The target was an ABC transporter substrate-binding protein from Burkholderia. Its site combined an exposed strand, a largely hydrophobic surface formed by helices and strands, and the loops around them.

Target sequence: MTPLAARRPVRLALAVLASVAITLAHAQVDGQLVDTPLLLIADAIRNGHAHGIVAGPIAEQFRRQFNASGLLTVDVSTVRSLRNPECKRLKLVWSQAGASTPNGPDTAVLTTEMNICADGSPPGDSE

Starting 64-residue minibinder: VSESIESIEGMVDTVTLKLDGKEVEINFPEALPKVYSDEEIAKFSFDDVFFADLDLVVAKYRSQ

No experiments were involved; all structures and binding effects were computational predictions.

In the starting model, the binder's first strand paired through T14, T16 and K18 with the backbone of target E113, T111 and V109. Its fourth helix laid F46, F50, F51, L54 and V58 across the neighboring surface. Each design was compared with the parent sequence, meaning the best one up to that point.

The first design carried E3->K. Its predicted effect on binding: essentially none. The glutamate, in a loop near the binder's N-terminus, had no consistent target contact, and lysine only grazed target D125. Elsewhere, binder D47 lost its hydrogen bond to target T36. Charge at this peripheral position seemed to matter little, and E3 was kept.

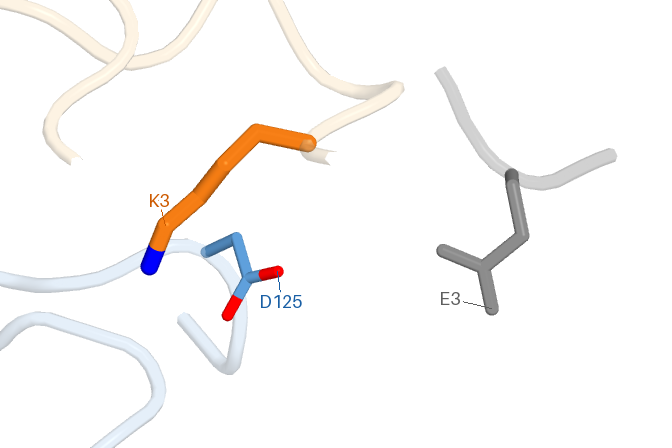
E3->K near target D125, with the old binder overlaid on the new pose, the old side chain gray, the new one orange and the target blue. These views use one predicted model apiece and draw its polar contacts as dashes; a bond that most other predictions lack is treated as absent in the text.

Predicted binding by the variant with D20->E and V57->L fell far below that of the parent sequence. In the loop after the binder's first strand, D20 had rested against target N103 and hydrogen-bonded to it. The longer glutamate lost both interactions, and binder L19 left target A99. On the fourth helix, L57 made fuller contact with target L110 than valine had. The loop looked the likelier cause, though the mutations were not separated. Neither was kept.

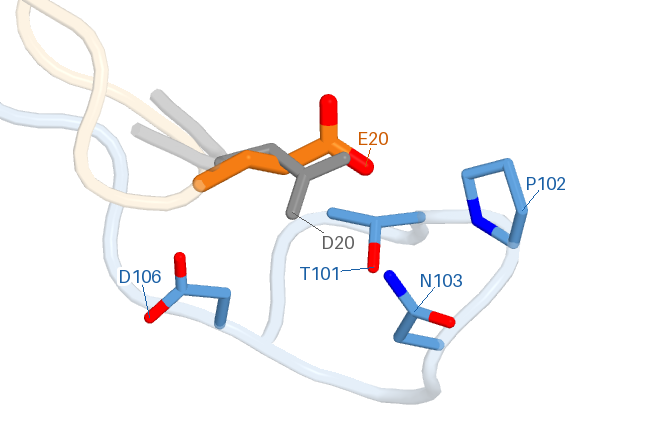
D20->E beside target T101, P102, N103 and D106.

With R62->K in place, the target was predicted to be engaged about as well as by the parent sequence. Near the end of the binder's fourth helix, arginine had hydrogen-bonded to the backbone of target Q65, a residue that lysine only brushed. That bond appeared dispensable when a long, positive side chain remained. The parent was unchanged.

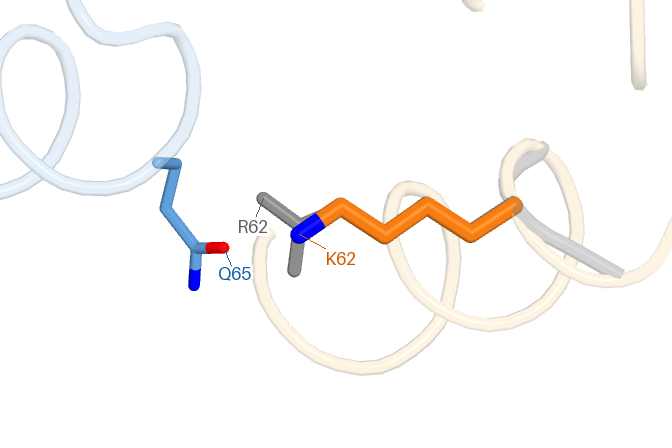
R62->K next to target Q65.

The short version for L19->N with D55->F: much worse predicted binding. Binder L19, on the first strand, had nestled among target F66, A99, T101, D106 and A108, while helical D55 hydrogen-bonded to target Q61 and Q65. The variant could not be placed reliably, so its contacts were unknown. Putting an amide in a largely nonpolar pocket and removing a polar partner for the glutamines could each have been costly. Both mutations were dropped.

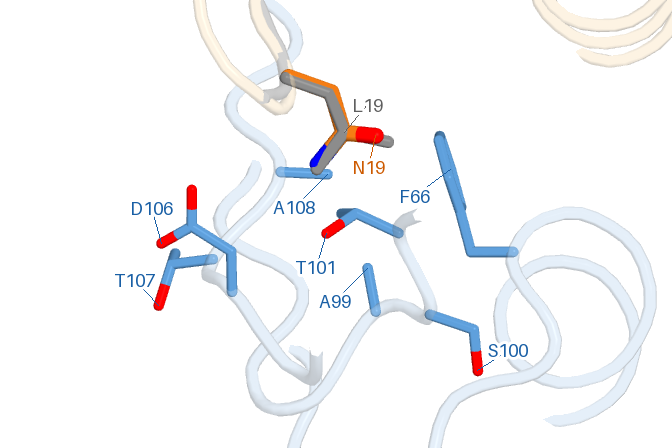
L19->N with target F66, A99, T101, D106 and A108.

For D13->E with F51->I, the predicted direction of binding was upward. Binder loop residue D13 had only skimmed target E113, whereas glutamate lay against target M114, perhaps helped by its extra methylene. On the fourth helix, isoleucine met target P57, I58 and Q61 as phenylalanine had, suggesting that this patch needed no aromatic ring. Binder L19 lost contact with target A99. The gain could not be assigned to either mutation alone, and both entered the parent sequence.

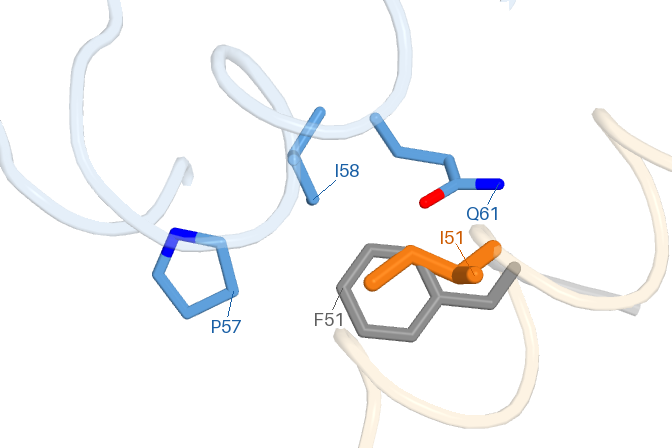
F51->I against target P57, I58 and Q61.

Modelled binding by the K18->E variant resembled that of the parent sequence. This binder strand residue paired with target V109 through a backbone hydrogen bond, which glutamate also made. A main-chain interaction could plausibly ignore even a charge reversal. K18 stayed.

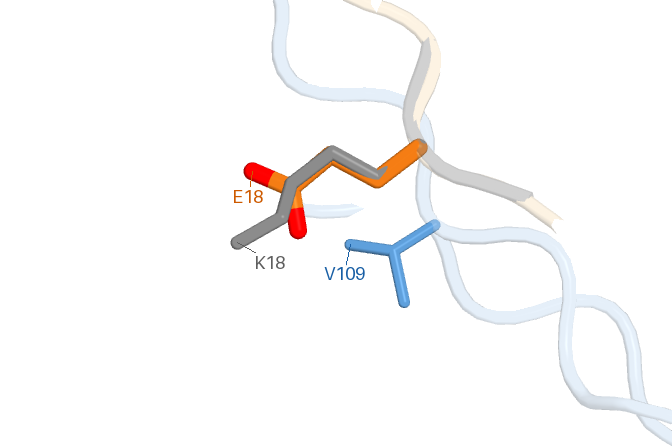
K18->E alongside target V109.

With F46->L, the binder was expected to engage the target about as well as the parent sequence did. On the fourth helix, F46 had touched target P37, L38, I41, M114 and I116; the smaller leucine kept only I41 and I116. Binder F50 picked up target P37, I41 and L92 while leaving F62, and binder L17 lost target L110. The new F50 contacts may have offset the losses. The parent stayed as it was.

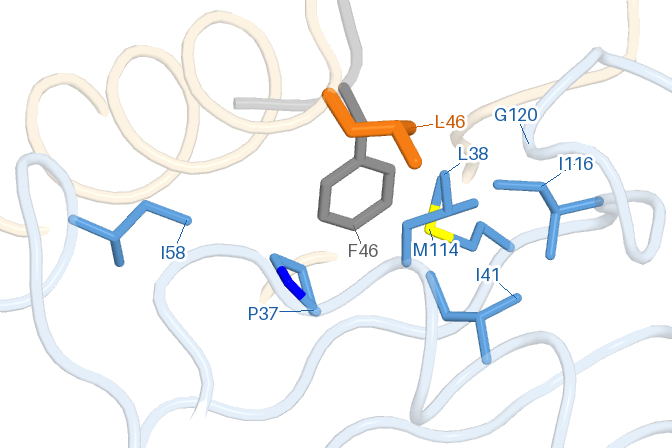
F46->L among target P37, L38, I41, M114 and I116.

In short, F50->M brought no clear change in predicted binding. At this position on the binder's fourth helix, methionine preserved contact with target I58 and W94, gave up F62 and L110, and reached T112. Binder L54 gained target Q65, while binder L17 lost target L110. A flexible hydrophobic chain seemed an adequate substitute for the ring, but it was not adopted.

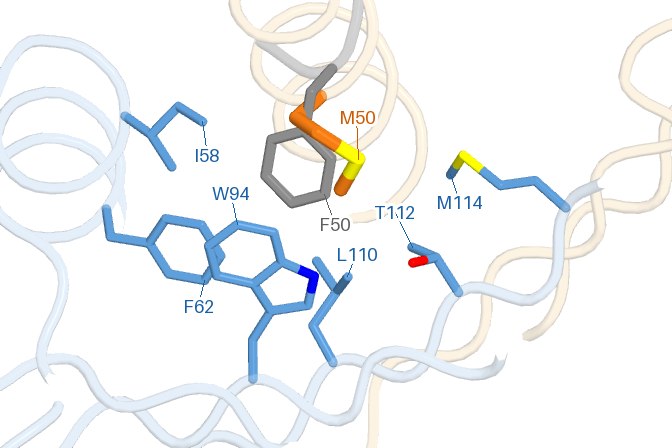
F50->M with target I58, F62, W94, L110 and T112.

For R62->G, computed binding moved downward. Glycine removed the binder's hydrogen bond to the target Q65 backbone and offered nothing in its place. Farther away, binder V12 and T14 lost backbone hydrogen bonds to target R89 and E113. Since lysine had given up the Q65 bond without penalty, the cost more likely came from losing the whole side chain or from glycine's tendency to loosen a helix. R62 was retained.

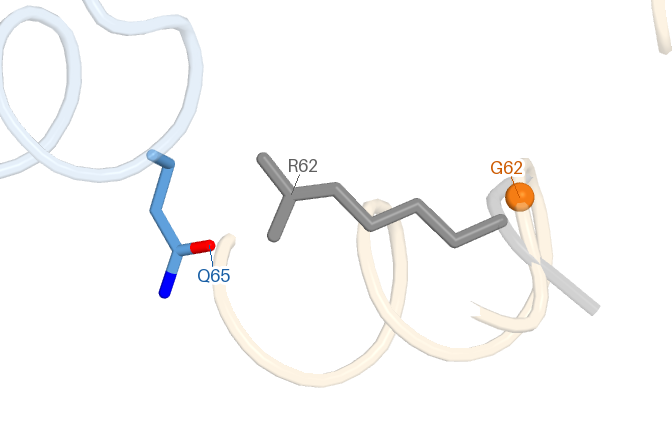
R62->G near target Q65.

Predicted binding with M11->F and I51->V was similar to that of the parent sequence. In the binder's first helix, phenylalanine kept methionine's contacts with target M114 and P122 and added I116. On the fourth helix, the shorter valine held target I58 and Q61 but no longer reached P57. A gain and a loss may have cancelled, or both mutations may have been neutral. Neither was carried forward.

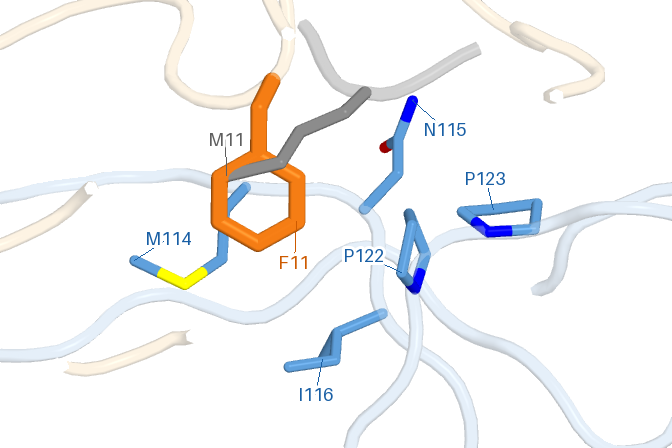
M11->F beside target M114, I116 and P122.

With L54->Y in place, modelled engagement of the target roughly matched that of the parent sequence. Tyrosine on the binder's fourth helix still met target Q61, F62 and L110, but exchanged F66 for Q65. Binder Y61 now touched target F66, and binder D55 settled against target Q61. This partly polar surface apparently had room for a ring without rewarding it, and L54 remained.

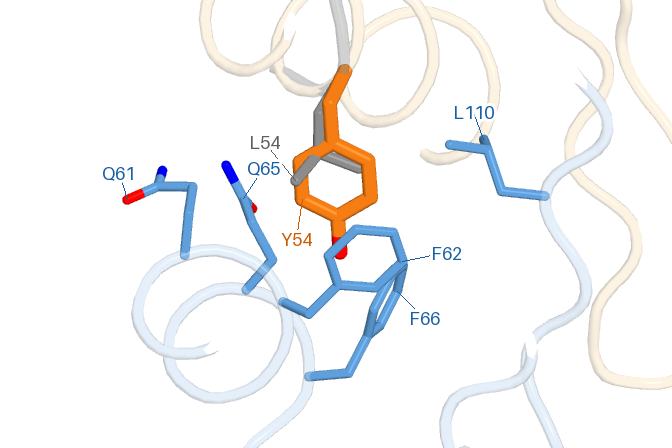
L54->Y among target Q61, F62, Q65, F66 and L110.

The short version for E3->Y: better predicted binding. Neither residue made a lasting target contact from the binder's N-terminal loop in this comparison, so the contacts did not explain the gain. Lysine had been neutral here, which suggested that removing the negative charge was not sufficient. Y3 joined the parent sequence.

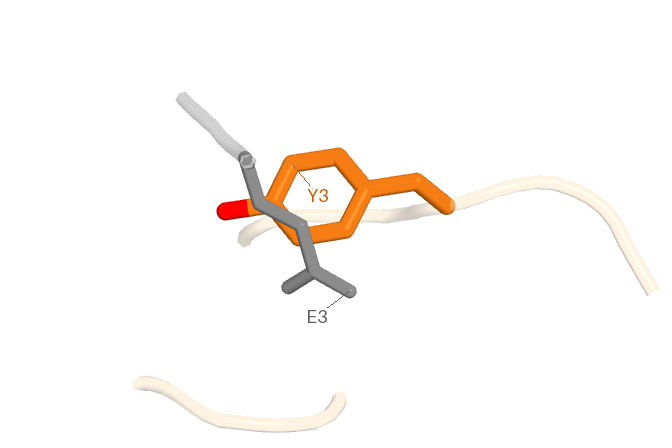
E3->Y with the old binder overlaid on the new pose and no target residue near enough to draw.

For V12->M, the predicted direction was downward. In the loop before the binder's first strand, valine's backbone had hydrogen-bonded to target R89; methionine instead leaned on target T112. Binder E13 left target M114, gaining a salt bridge to R89 and backbone pairing with E113, while binder M11 lost its pairing with target N115 and its contact with P122. The rearranged loop seemed to give up more than it gained, and V12 was kept.

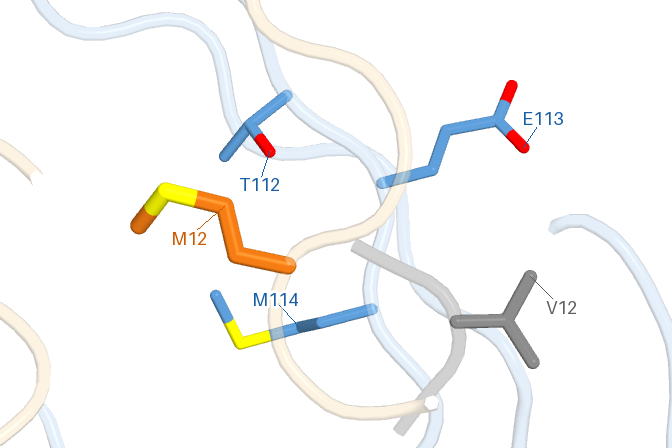
V12->M near target T112, E113 and M114, with the old binder overlaid on the new pose.

Computed binding by the D20->N variant trailed that of the parent sequence. Asparagine preserved this binder loop's hydrogen bonds to target N103 and D106 and removed a negative charge close to D106, which might have been expected to help. However, it no longer sat snugly against N103. Aspartate's fit may have outweighed the repulsion, and the mutation was discarded.

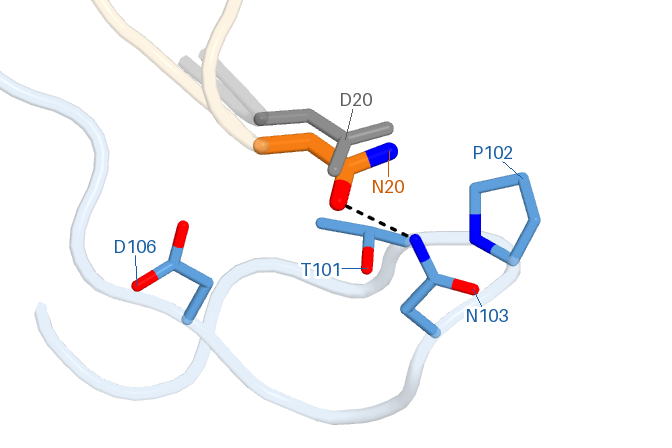
D20->N with target T101, P102, N103 and D106.

With D20->P in place, the target was predicted to be engaged far less well than by the parent sequence. Proline touched target T101 and D106, but lost the interactions with N103 and the backbone hydrogen bond to D106. Its constrained ring and missing amide hydrogen probably suited this loop poorly. Contacts also shifted at the strand's other end, where binder M11 and V12 lost hydrogen bonds to target N115 and R89. D20 stayed.

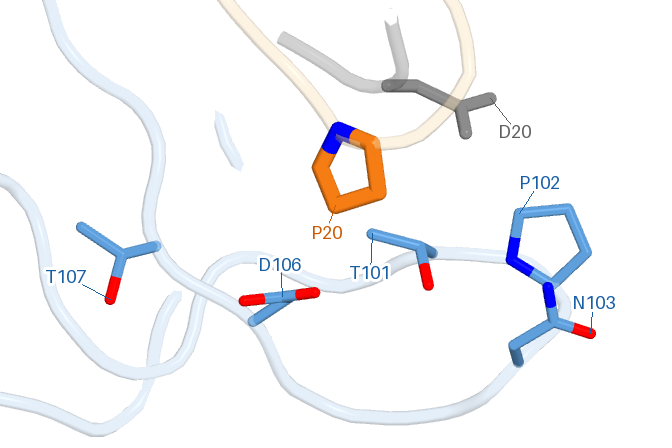
D20->P beside target T101, N103 and D106.

In brief, F46->Y gave worse predicted binding. Tyrosine kept the binder helix's contacts with target P37, L38, I41, M114 and I116 and added I58. However, binder M11 and T14 lost backbone pairing with target N115 and E113, and binder V15 left target T112. Accommodating a hydroxyl in this nonpolar pocket may have displaced the binder enough to disturb the pairing. The design was set aside.

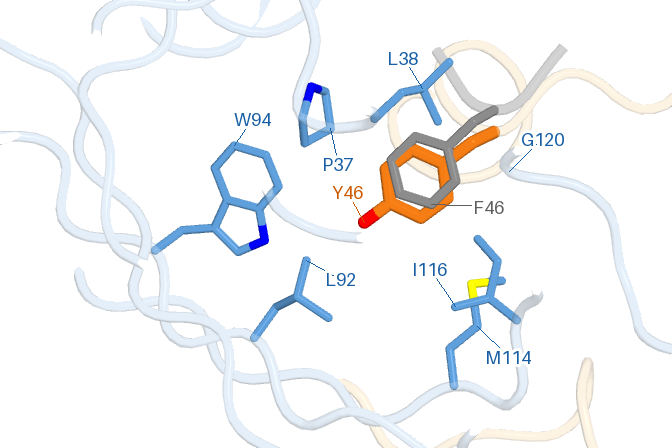
F46->Y among target P37, L38, L92, W94, M114 and I116.

For F46->L on the current parent sequence, predicted binding moved sharply upward. Of the ring's target partners, leucine retained only L38. Binder F50 shifted from target F62 and L110 to P37 and I41, binder V1 reached target D119, and binder L17 lost target L110. The smaller residue may have made room for F50, but a similar shift had accompanied the earlier neutral result. The two parents differed only by E3->Y, so the benefit appeared to depend on the N-terminal loop. L46 was carried forward.

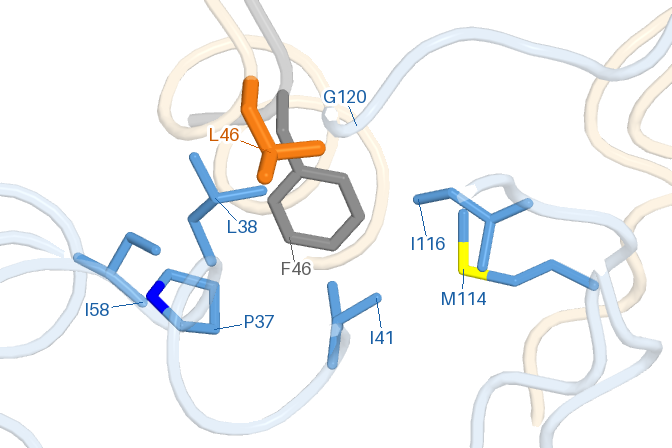
F46->L with target P37, L38, I41, M114, I116 and G120.

Retested on this parent sequence, V12->M gave predicted binding that resembled the parent's. This time methionine preserved the binder's backbone hydrogen bond to target R89. Its earlier penalty, seen with F46 present, therefore seemed to depend on how the loop sat against the target. The mutation was not adopted.

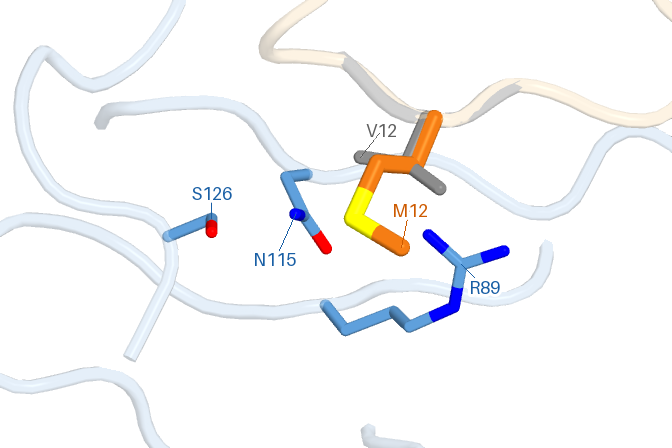
V12->M near target R89, N115 and S126.

With D20->L in place, modelled engagement was far poorer than with the parent sequence. Leucine kept the binder loop's contact with target T101 and its backbone hydrogen bond to target D106, but lost N103. A nonpolar side chain could not replace aspartate's hydrogen bond there, which probably contributed to the drop. D20 was retained.

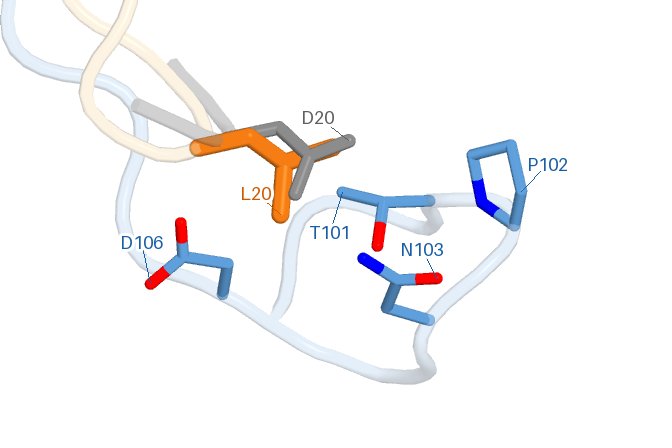
D20->L against target T101, P102, N103 and D106.

The best design overall carried E3->Y, D13->E, F46->L and F51->I. Its predicted binding was far better than that of the start, and its interface was modelled with confidence.

Final sequence: VSYSIESIEGMVETVTLKLDGKEVEINFPEALPKVYSDEEIAKFSLDDVFIADLDLVVAKYRSQ

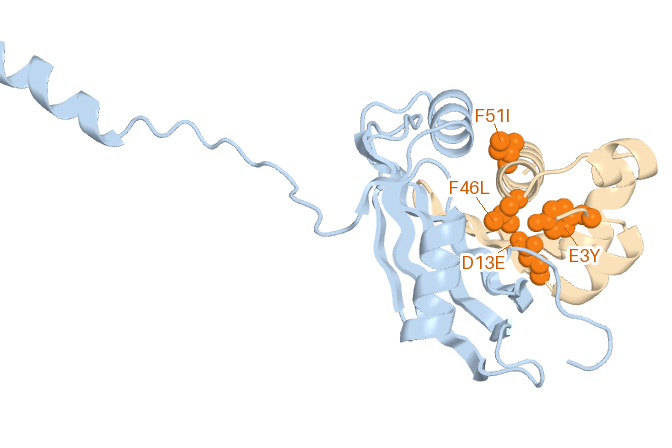
The final complex, with the target pale blue, the binder pale orange and the side chains that differ from the start as orange spheres.

Overall, the predictions favored a binder that paired a strand with target V109, T111 and E113 and covered the adjacent surface with a hydrophobic helix face. On that helix, binder F50 lay among target P37, I41, I58, L92, W94 and M114, while binder I51, L54 and V58 extended the cover toward target F66. Positions 50, 51 and 54 tolerated the other largely hydrophobic residues tried. Binder D47, D55 and R62 supplied flanking hydrogen bonds, with lysine acceptable at 62. Leucine was favored at binder position 46 once Y3 was present; in the final model, that tyrosine hydrogen-bonded to the target G120 backbone and rested on target P122.

The clearest predicted preference was for aspartate at binder position 20, facing target N103. Asparagine, which kept the hydrogen bond, cost less than proline or leucine, which lost it. The models also supported keeping binder L19 hydrophobic and D55 polar, although these were only changed together. They argued against replacing D20, placing glycine at 62 or putting tyrosine at 46, and against assuming that a mutation would behave the same way in a different parent sequence.